# Reading an antibody interface with a DUF465 protein

Target, a DUF465 domain-containing protein from Alphaproteobacteria: MKDDSKPMSNSYEMKHEDVLRVELEVMRREHRDLDEAITALEAEGRADVLTIRRLKKQKLLLKDKIARIEDVLLPDIIA

Starting antibody Fv: VH: QVQLVQSGAEVKKPGSSVKVSCKASGGTSDSLAVHWVRQAPGQGLEWMGEIILLVQKADYNQRFKGRVTITADESTSTAYMELSSLRSEDTAVYYCARTGDGISRLIPDIWGQGTLVTVSS VL: DIVMTQTPLSLSVTPGQPASISCRSSQSLVNSNGKNKVHWYLQKPGQSPQLLIYEASDRFSGVPDRFSGSGSGTDFTLKISRVEAEDVGVYYCMQSMKGPPTFGQGTKLEIK

Structure prediction before any mutation:
Amino acid sequence: MKDDSKPMSNSYEMKHEDVLRVELEVMRREHRDLDEAITALEAEGRADVLTIRRLKKQKLLLKDKIARIEDVLLPDIIA
Amino acid sequence: QVQLVQSGAEVKKPGSSVKVSCKASGGTSDSLAVHWVRQAPGQGLEWMGEIILLVQKADYNQRFKGRVTITADESTSTAYMELSSLRSEDTAVYYCARTGDGISRLIPDIWGQGTLVTVSS
Amino acid sequence: DIVMTQTPLSLSVTPGQPASISCRSSQSLVNSNGKNKVHWYLQKPGQSPQLLIYEASDRFSGVPDRFSGSGSGTDFTLKISRVEAEDVGVYYCMQSMKGPPTFGQGTKLEIK
Repeated sequence: MKDDSKPMSNSYEMKHEDVLRVELEVMRREHRDLDEAITALEAEGRADVLTIRRLKKQKLLLKDKIARIEDVLLPDIIA
Repeated sequence: QVQLVQSGAEVKKPGSSVKVSCKASGGTSDSLAVHWVRQAPGQGLEWMGEIILLVQKADYNQRFKGRVTITADESTSTAYMELSSLRSEDTAVYYCARTGDGISRLIPDIWGQGTLVTVSS
Repeated sequence: DIVMTQTPLSLSVTPGQPASISCRSSQSLVNSNGKNKVHWYLQKPGQSPQLLIYEASDRFSGVPDRFSGSGSGTDFTLKISRVEAEDVGVYYCMQSMKGPPTFGQGTKLEIK
């Protein structure tokens, strides 16, 4: 449930949630872009194996961070 | 047990800067934020700012007018607070503290030992 | 900034007797979920602050049940049912409703 009418005053608590939600969306986009790049490189069949491995590691680390942020927000998202 | 260990006491001249470190042992990867709070001699507590660790975003008490910079290094489990343009009124004990789990508990619950910063000419 | 006003500023108590500390805020501390965003800390002599009570009435882990918090809106109270020697120090209330978080001026508790 999304409440667009909620006051966005100087609430200490609400400011933290807003920051986390904005950064979460940025990270989700980055993960999607990275996944597409890896898929394209694998489809070429000529990409350096170490480069692909490094990118896959970056993708996993980003997914982990996304999951940790989602866990922090979960009680407020599920109502 | 989680402990926060701060860097040692410092004596500084007016106009200079100080950077206090706060290292977590026992893992602070689950902490949402690290706060910085100071206490002038014989006086109360003043919140200076915080950093939300997962997203590396800092928020500051406007009273300091941009003199405070708070950062964190995940690889060393260490947070930092830098206070610039020091004045004699900045003489205080500087504490770091972490928050508990979840967004609803965005308050300090584990505190470092404190770092005395003395500003004198 | 929200101003937090504590009374009394100093309190001298015989061991075994109750103590009560008041904290009043310049604005309501109730958030949209009905939680009172006021918290109580104890700073023992020579030590860092330690959390006692969060969200007005919830005891932090390891805090004895002789400590209790109450109140709503702008008026809050910390009570110690039976003061012990280890309770000596300065008590602070803190609000986390509106940035920046602010503390009361402190209440020094001493043993008679």

The site comprises the target's loop residues Asn10 and Ser11, a helical stretch from Tyr12 to Met27, and another from Lys65 to Val72. Antibody residues carry H: or L: for the heavy or light chain, and target residues have no prefix. Numbering is sequential along each chain.

All structures and binding outcomes here are predicted rather than measured. Each round modifies the baseline, the best design so far.

## CDR-L3 at Tyr12

L:Pro101 rests against Tyr12. Is L:Pro101→Leu likely to improve, impair or maintain binding?

It greatly improves predicted binding and enters the baseline. Leucine touches the same tyrosine, and its longer, branched side chain probably fits the ring more snugly.

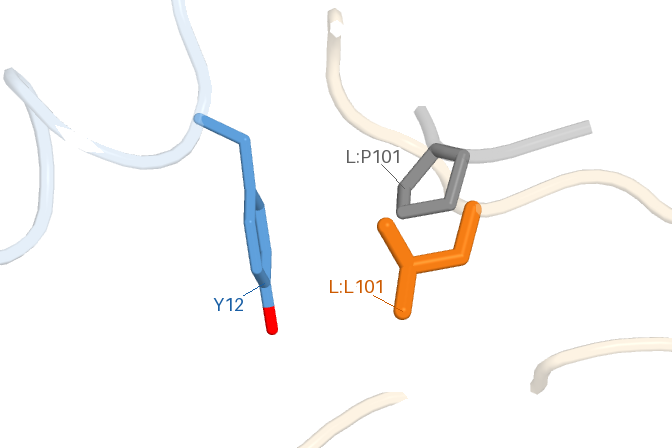
L:Pro101→Leu beside Tyr12, with the old side chain gray, the new one orange and the target blue. In every panel, a dashed line is a polar contact in that particular model; only those that persist from model to model count as bonds in the text.

## Around Tyr12, Glu13 and His16

H:Glu50 hydrogen-bonds to Tyr12 and His16, while H:Arg105 has no steady target contact. What is the verdict on H:Glu50→Leu + H:Arg105→Tyr: tighter, looser or the same?

Looser, as modelled, so the baseline stays. The pose shifts, and H:Tyr105 reaches Glu13, His16, Glu17 and Val72. H:Leu50 still touches Tyr12 but cannot make glutamate's hydrogen bonds, a loss that may outweigh the added contacts.

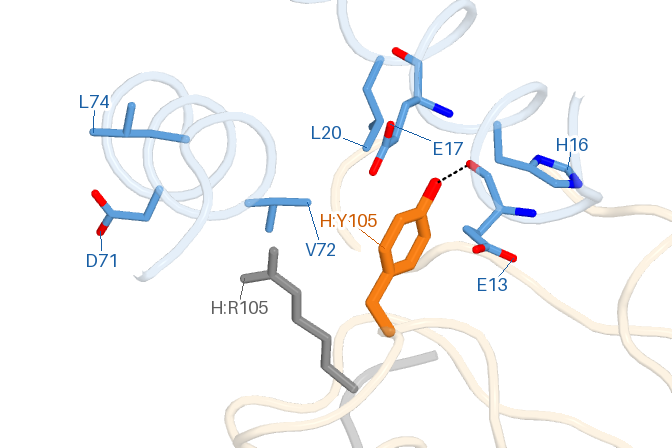
H:Arg105→Tyr with Glu13, His16, Glu17 and Val72.

H:Leu32 touches Val72. H:Leu106 lies against Tyr12, Glu13 and His16, its backbone hydrogen-bonded to Tyr12. What happens to predicted affinity with H:Leu32→Ile + H:Leu106→Phe?

It holds about steady, and neither change is kept. Despite a shifted pose, both new residues retain the old contacts, suggesting that these hydrophobic replacements do much the same job.

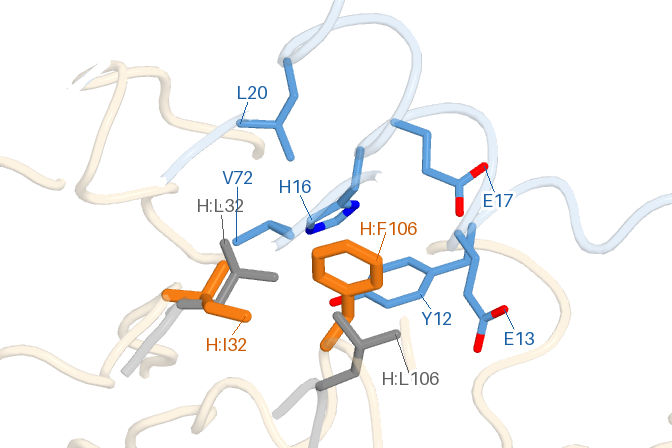
H:Leu32→Ile + H:Leu106→Phe with Tyr12, Glu13, His16 and Val72.

L:Lys37 forms a salt bridge with Glu13, which H:Leu106 also touches. Does H:Leu106→Phe + L:Lys37→Thr make the antibody less effective at binding?

Yes, it is predicted to be less effective, and the pair is dropped. H:Phe106 keeps its packing but loses the backbone hydrogen bond, while the short, neutral threonine loses hold of Glu13. Since phenylalanine is tolerated in the previous round, the missing salt bridge is the likelier cause.

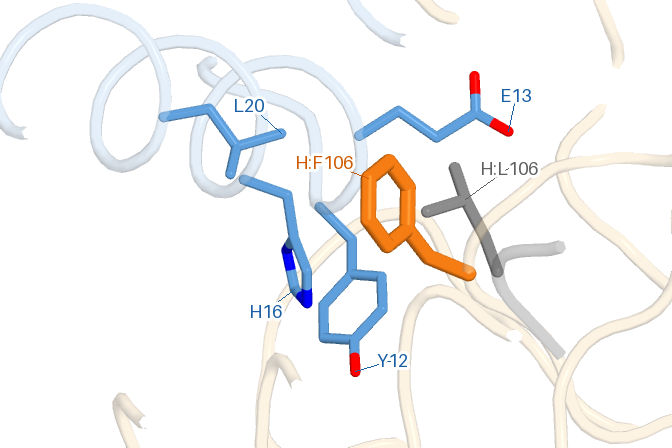
H:Leu106→Phe with Tyr12, Glu13, His16 and Leu20.

## The Asn10–Ser11 loop

L:Met97 makes a backbone-to-backbone hydrogen bond with Tyr12. How is binding affected by L:Met97→Tyr?

Positively, in the prediction, and the change joins the baseline. Tyrosine keeps that bond, adds a backbone bond to Ser11 and leans on Asn10, which also gains a hydrogen bond from L:Asn31. The ring may help settle the target's loop against the light chain.

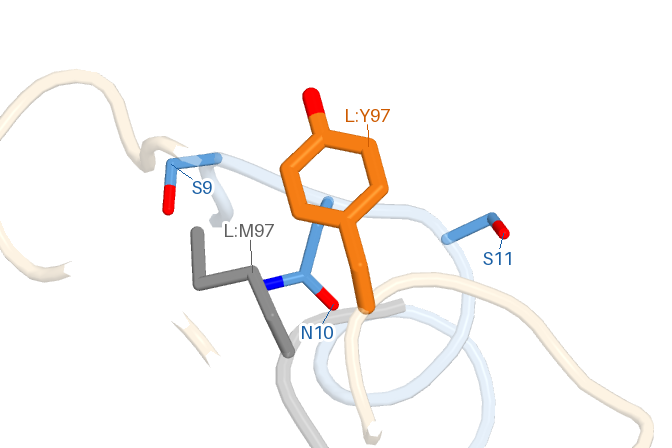
L:Met97→Tyr with Ser9, Asn10 and Ser11.

## The heavy chain at Lys15 and His16

H:Asp59 forms a salt bridge with Lys15, and L:Ser32 grazes Ser9. Would H:Asp59→Met + L:Ser32→Val count as affinity-maturing?

No, it sharply erodes predicted affinity and is discarded. The variant cannot be placed reliably on the target, so its contacts are unknown. Both changes replace polar groups with hydrophobic ones, and either could be responsible.

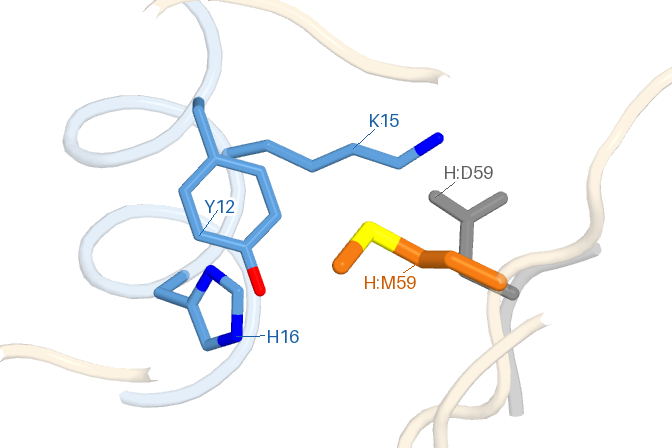
H:Asp59→Met laid onto the baseline's pose, with Tyr12, Lys15 and His16.

H:Glu50 and H:Leu106 both engage Tyr12 and His16. Would you expect H:Glu50→Leu + H:Leu106→Ser to improve, impair or maintain binding?

It severely impairs predicted binding, and the baseline stands. No dependable pose emerges. Removing glutamate's hydrogen bonds together with leucine's nonpolar surface plausibly leaves too little to hold this helix.

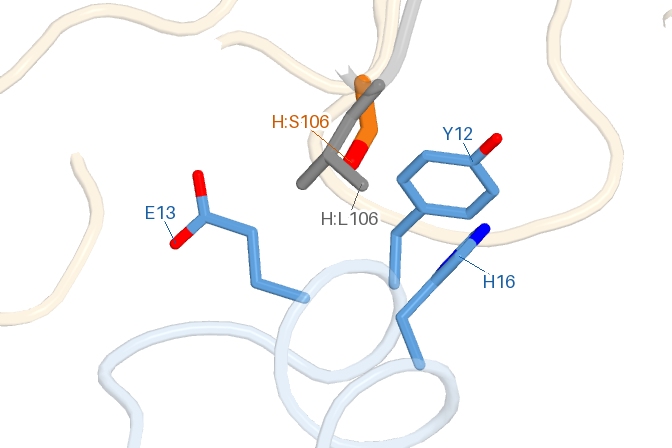
H:Leu106→Ser laid onto the baseline's pose, with Tyr12, Glu13 and His16.

## From Ser9 to Glu13

L:Lys98 only brushes Ser11 and Tyr12. Is binding tighter, looser or the same with L:Lys98→Leu?

About the same, as computed, so lysine stays. Leucine settles against Ser11, but neighbouring light-chain contacts with Asn10 and Tyr12 lapse, perhaps cancelling any gain.

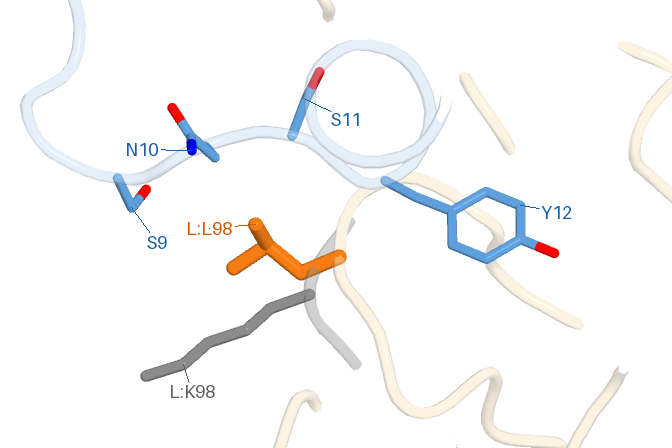
L:Lys98→Leu with Ser9, Asn10, Ser11 and Tyr12.

L:Asn31 touches Ser9 and hydrogen-bonds to Asn10 and Glu13, while H:Leu106 covers Tyr12, Glu13 and His16. How does predicted affinity respond to H:Leu106→Tyr + L:Asn31→Gln?

It falls, and the pair is set aside. H:Tyr106 preserves leucine's contacts, but L:Gln31 only skims Glu13, and L:Tyr97 lets go of Asn10 and Ser11. The longer amide may disrupt this polar network, though neither change is tested alone.

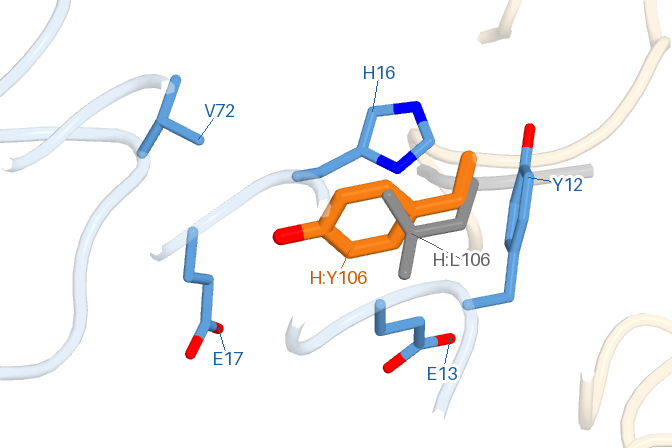
H:Leu106→Tyr with Tyr12, Glu13, His16, Glu17 and Val72.

L:Ser96 sits against Tyr12. Does L:Ser96→Asn render the antibody less effective?

No, it is predicted to be about equally effective, so the baseline keeps serine. Asparagine also touches Tyr12, suggesting room for another small polar residue. Elsewhere, H:Arg105 gains a salt bridge with Glu17 while some contacts with Asn10 and Tyr12 disappear.

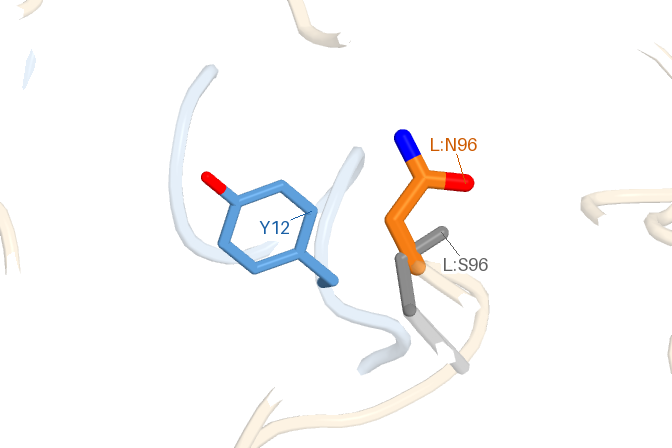
L:Ser96→Asn beside Tyr12.

## CDR-H2 along the helix

H:Lys57 touches Val19 and forms a salt bridge with Glu23, while L:Lys98 lightly contacts Ser11 and Tyr12. How is binding affected by H:Lys57→Arg + L:Lys98→Thr?

Hardly at all in the prediction, and neither change is carried forward. Arginine preserves the positive charge, the salt bridge and the Val19 contact, which probably explains its tolerance. Threonine hydrogen-bonds to Ser11, while L:Asn31 loses its bond to Glu13.

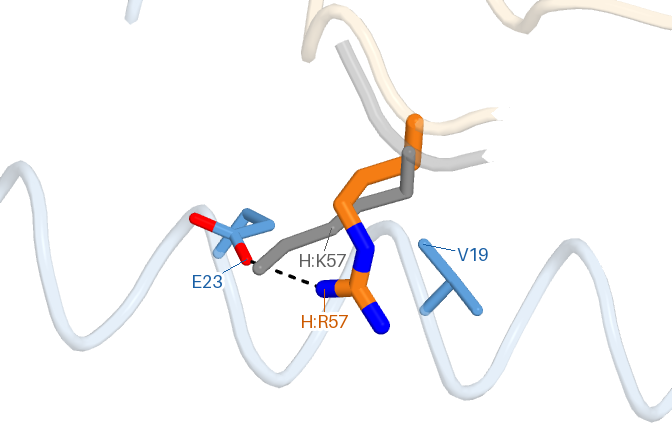
H:Lys57→Arg with Val19 and Glu23.

H:Asp59 lies against Lys15 and pairs with its charge. Would H:Asp59→Trp be an affinity-maturing change?

No, predicted affinity drops steeply, and aspartate stays. The variant has no trustworthy pose to inspect. Together with the methionine variant, this suggests that a bulky, largely nonpolar side chain fits poorly here.

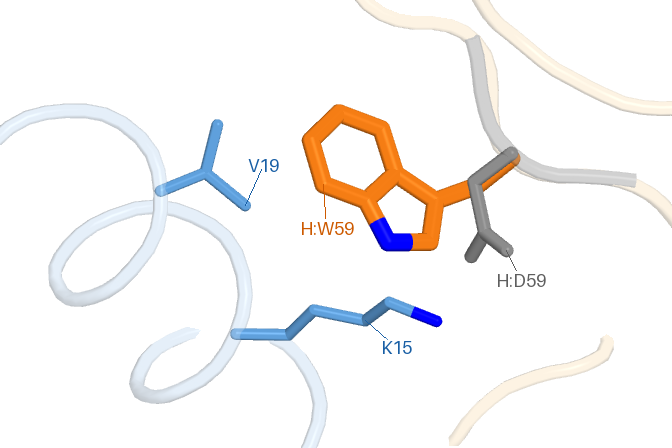
H:Asp59→Trp laid onto the baseline's pose, with Lys15 and Val19.

H:Glu50 hydrogen-bonds to Tyr12 and His16, and H:Leu106 presses against both. Is H:Glu50→His + H:Leu106→Ile likely to improve, impair or maintain binding?

It greatly impairs predicted binding and is not kept. The antibody's placement becomes uncertain. Histidine may be unable to reproduce glutamate's charge and bonding geometry, although isoleucine's different branching could also contribute.

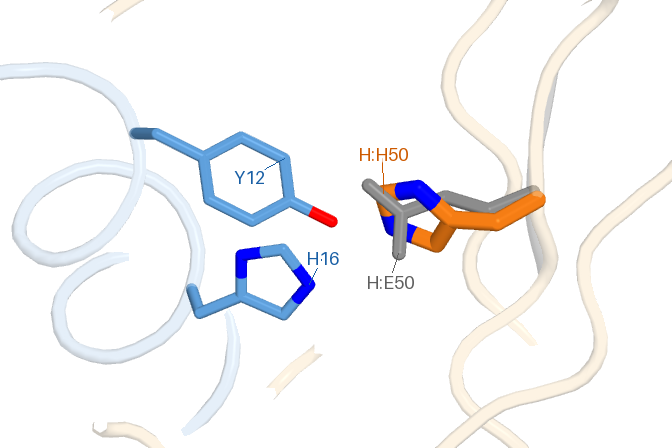
H:Glu50→His laid onto the baseline's pose, with Tyr12 and His16.

## CDR-H1 and CDR-L3 on the helical face

H:Leu32 now just grazes Leu20 and Val72, and L:Ser96 contacts Tyr12. What is the verdict on H:Leu32→Tyr + L:Ser96→Asn: tighter, looser or the same?

Tighter, as modelled, and both changes enter the baseline. H:Tyr32 hydrogen-bonds to His16 and lies against His16 and Leu20, while L:Asn96 stays on Tyr12. H:Val55 and H:Arg105 gain contacts with Ile69 and Val72, respectively, though the H:Asp59 salt bridge is lost. Because L:Ser96→Asn alone is neutral, the gain probably comes from tyrosine, which offers both a broad ring and a polar hydroxyl.

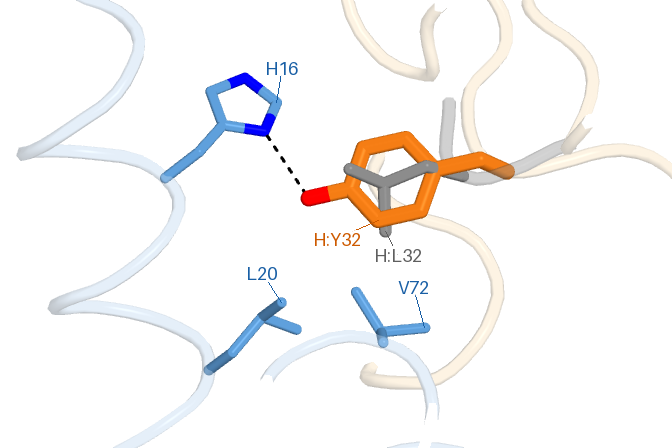
H:Leu32→Tyr with His16, Leu20 and Val72.

L:Asn96 rests on Tyr12. What does L:Asn96→Trp do to predicted affinity?

It falls sharply, so asparagine stays. Tryptophan still touches Tyr12 and the H:Asp59 salt bridge returns, but H:Ile52 loses Val19 and H:Val55 loses Ile69. The large ring may crowd a spot that accepts serine or asparagine, though the contacts do not explain so large a drop.

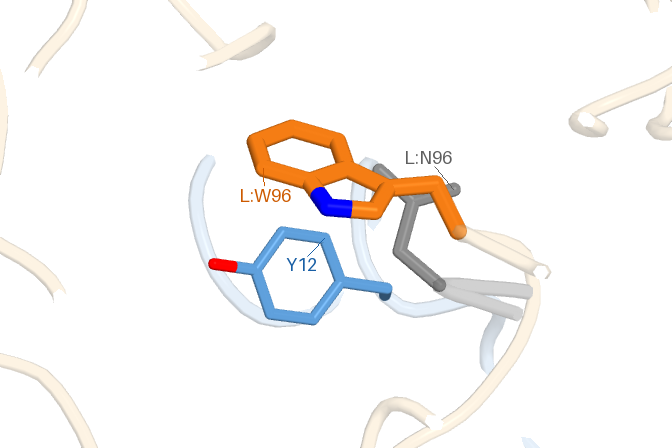
L:Asn96→Trp beside Tyr12.

## The whole interface

The best design carries H:Leu32→Tyr + L:Ser96→Asn + L:Met97→Tyr + L:Pro101→Leu. It is predicted to bind far better than the start, with moderate confidence in the modelled interface.

Its sequence: VH: QVQLVQSGAEVKKPGSSVKVSCKASGGTSDSYAVHWVRQAPGQGLEWMGEIILLVQKADYNQRFKGRVTITADESTSTAYMELSSLRSEDTAVYYCARTGDGISRLIPDIWGQGTLVTVSS VL: DIVMTQTPLSLSVTPGQPASISCRSSQSLVNSNGKNKVHWYLQKPGQSPQLLIYEASDRFSGVPDRFSGSGSGTDFTLKISRVEAEDVGVYYCMQNYKGPLTFGQGTKLEIK

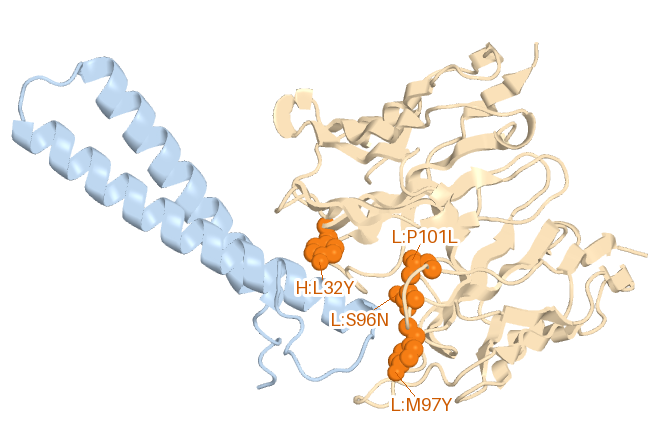
The final complex, with the target pale blue, the antibody pale orange and side chains that differ from the start as orange spheres.

The predictions favor a binder that surrounds Tyr12 and His16 with close packing and hydrogen bonds. That means leucine at L:101, tyrosine at H:32 and L:97, glutamate at H:50, and a hydrophobic side chain such as leucine at H:106. Around this core, they favor keeping L:Asn31 and positive charges at L:37 and H:57, opposite Glu13 and Glu23. The hydrophobic H:Ile52, H:Leu54 and H:Val55 cover Val19, Leu20 and Ile69, though alternatives there are untested. L:98 tolerates varied side chains.

The predictions disfavor bulky nonpolar residues at H:59 and tryptophan at L:96, where small polar side chains suit the site. They also argue against replacing H:Glu50, L:Lys37 or L:Asn31, although that evidence comes only from paired changes.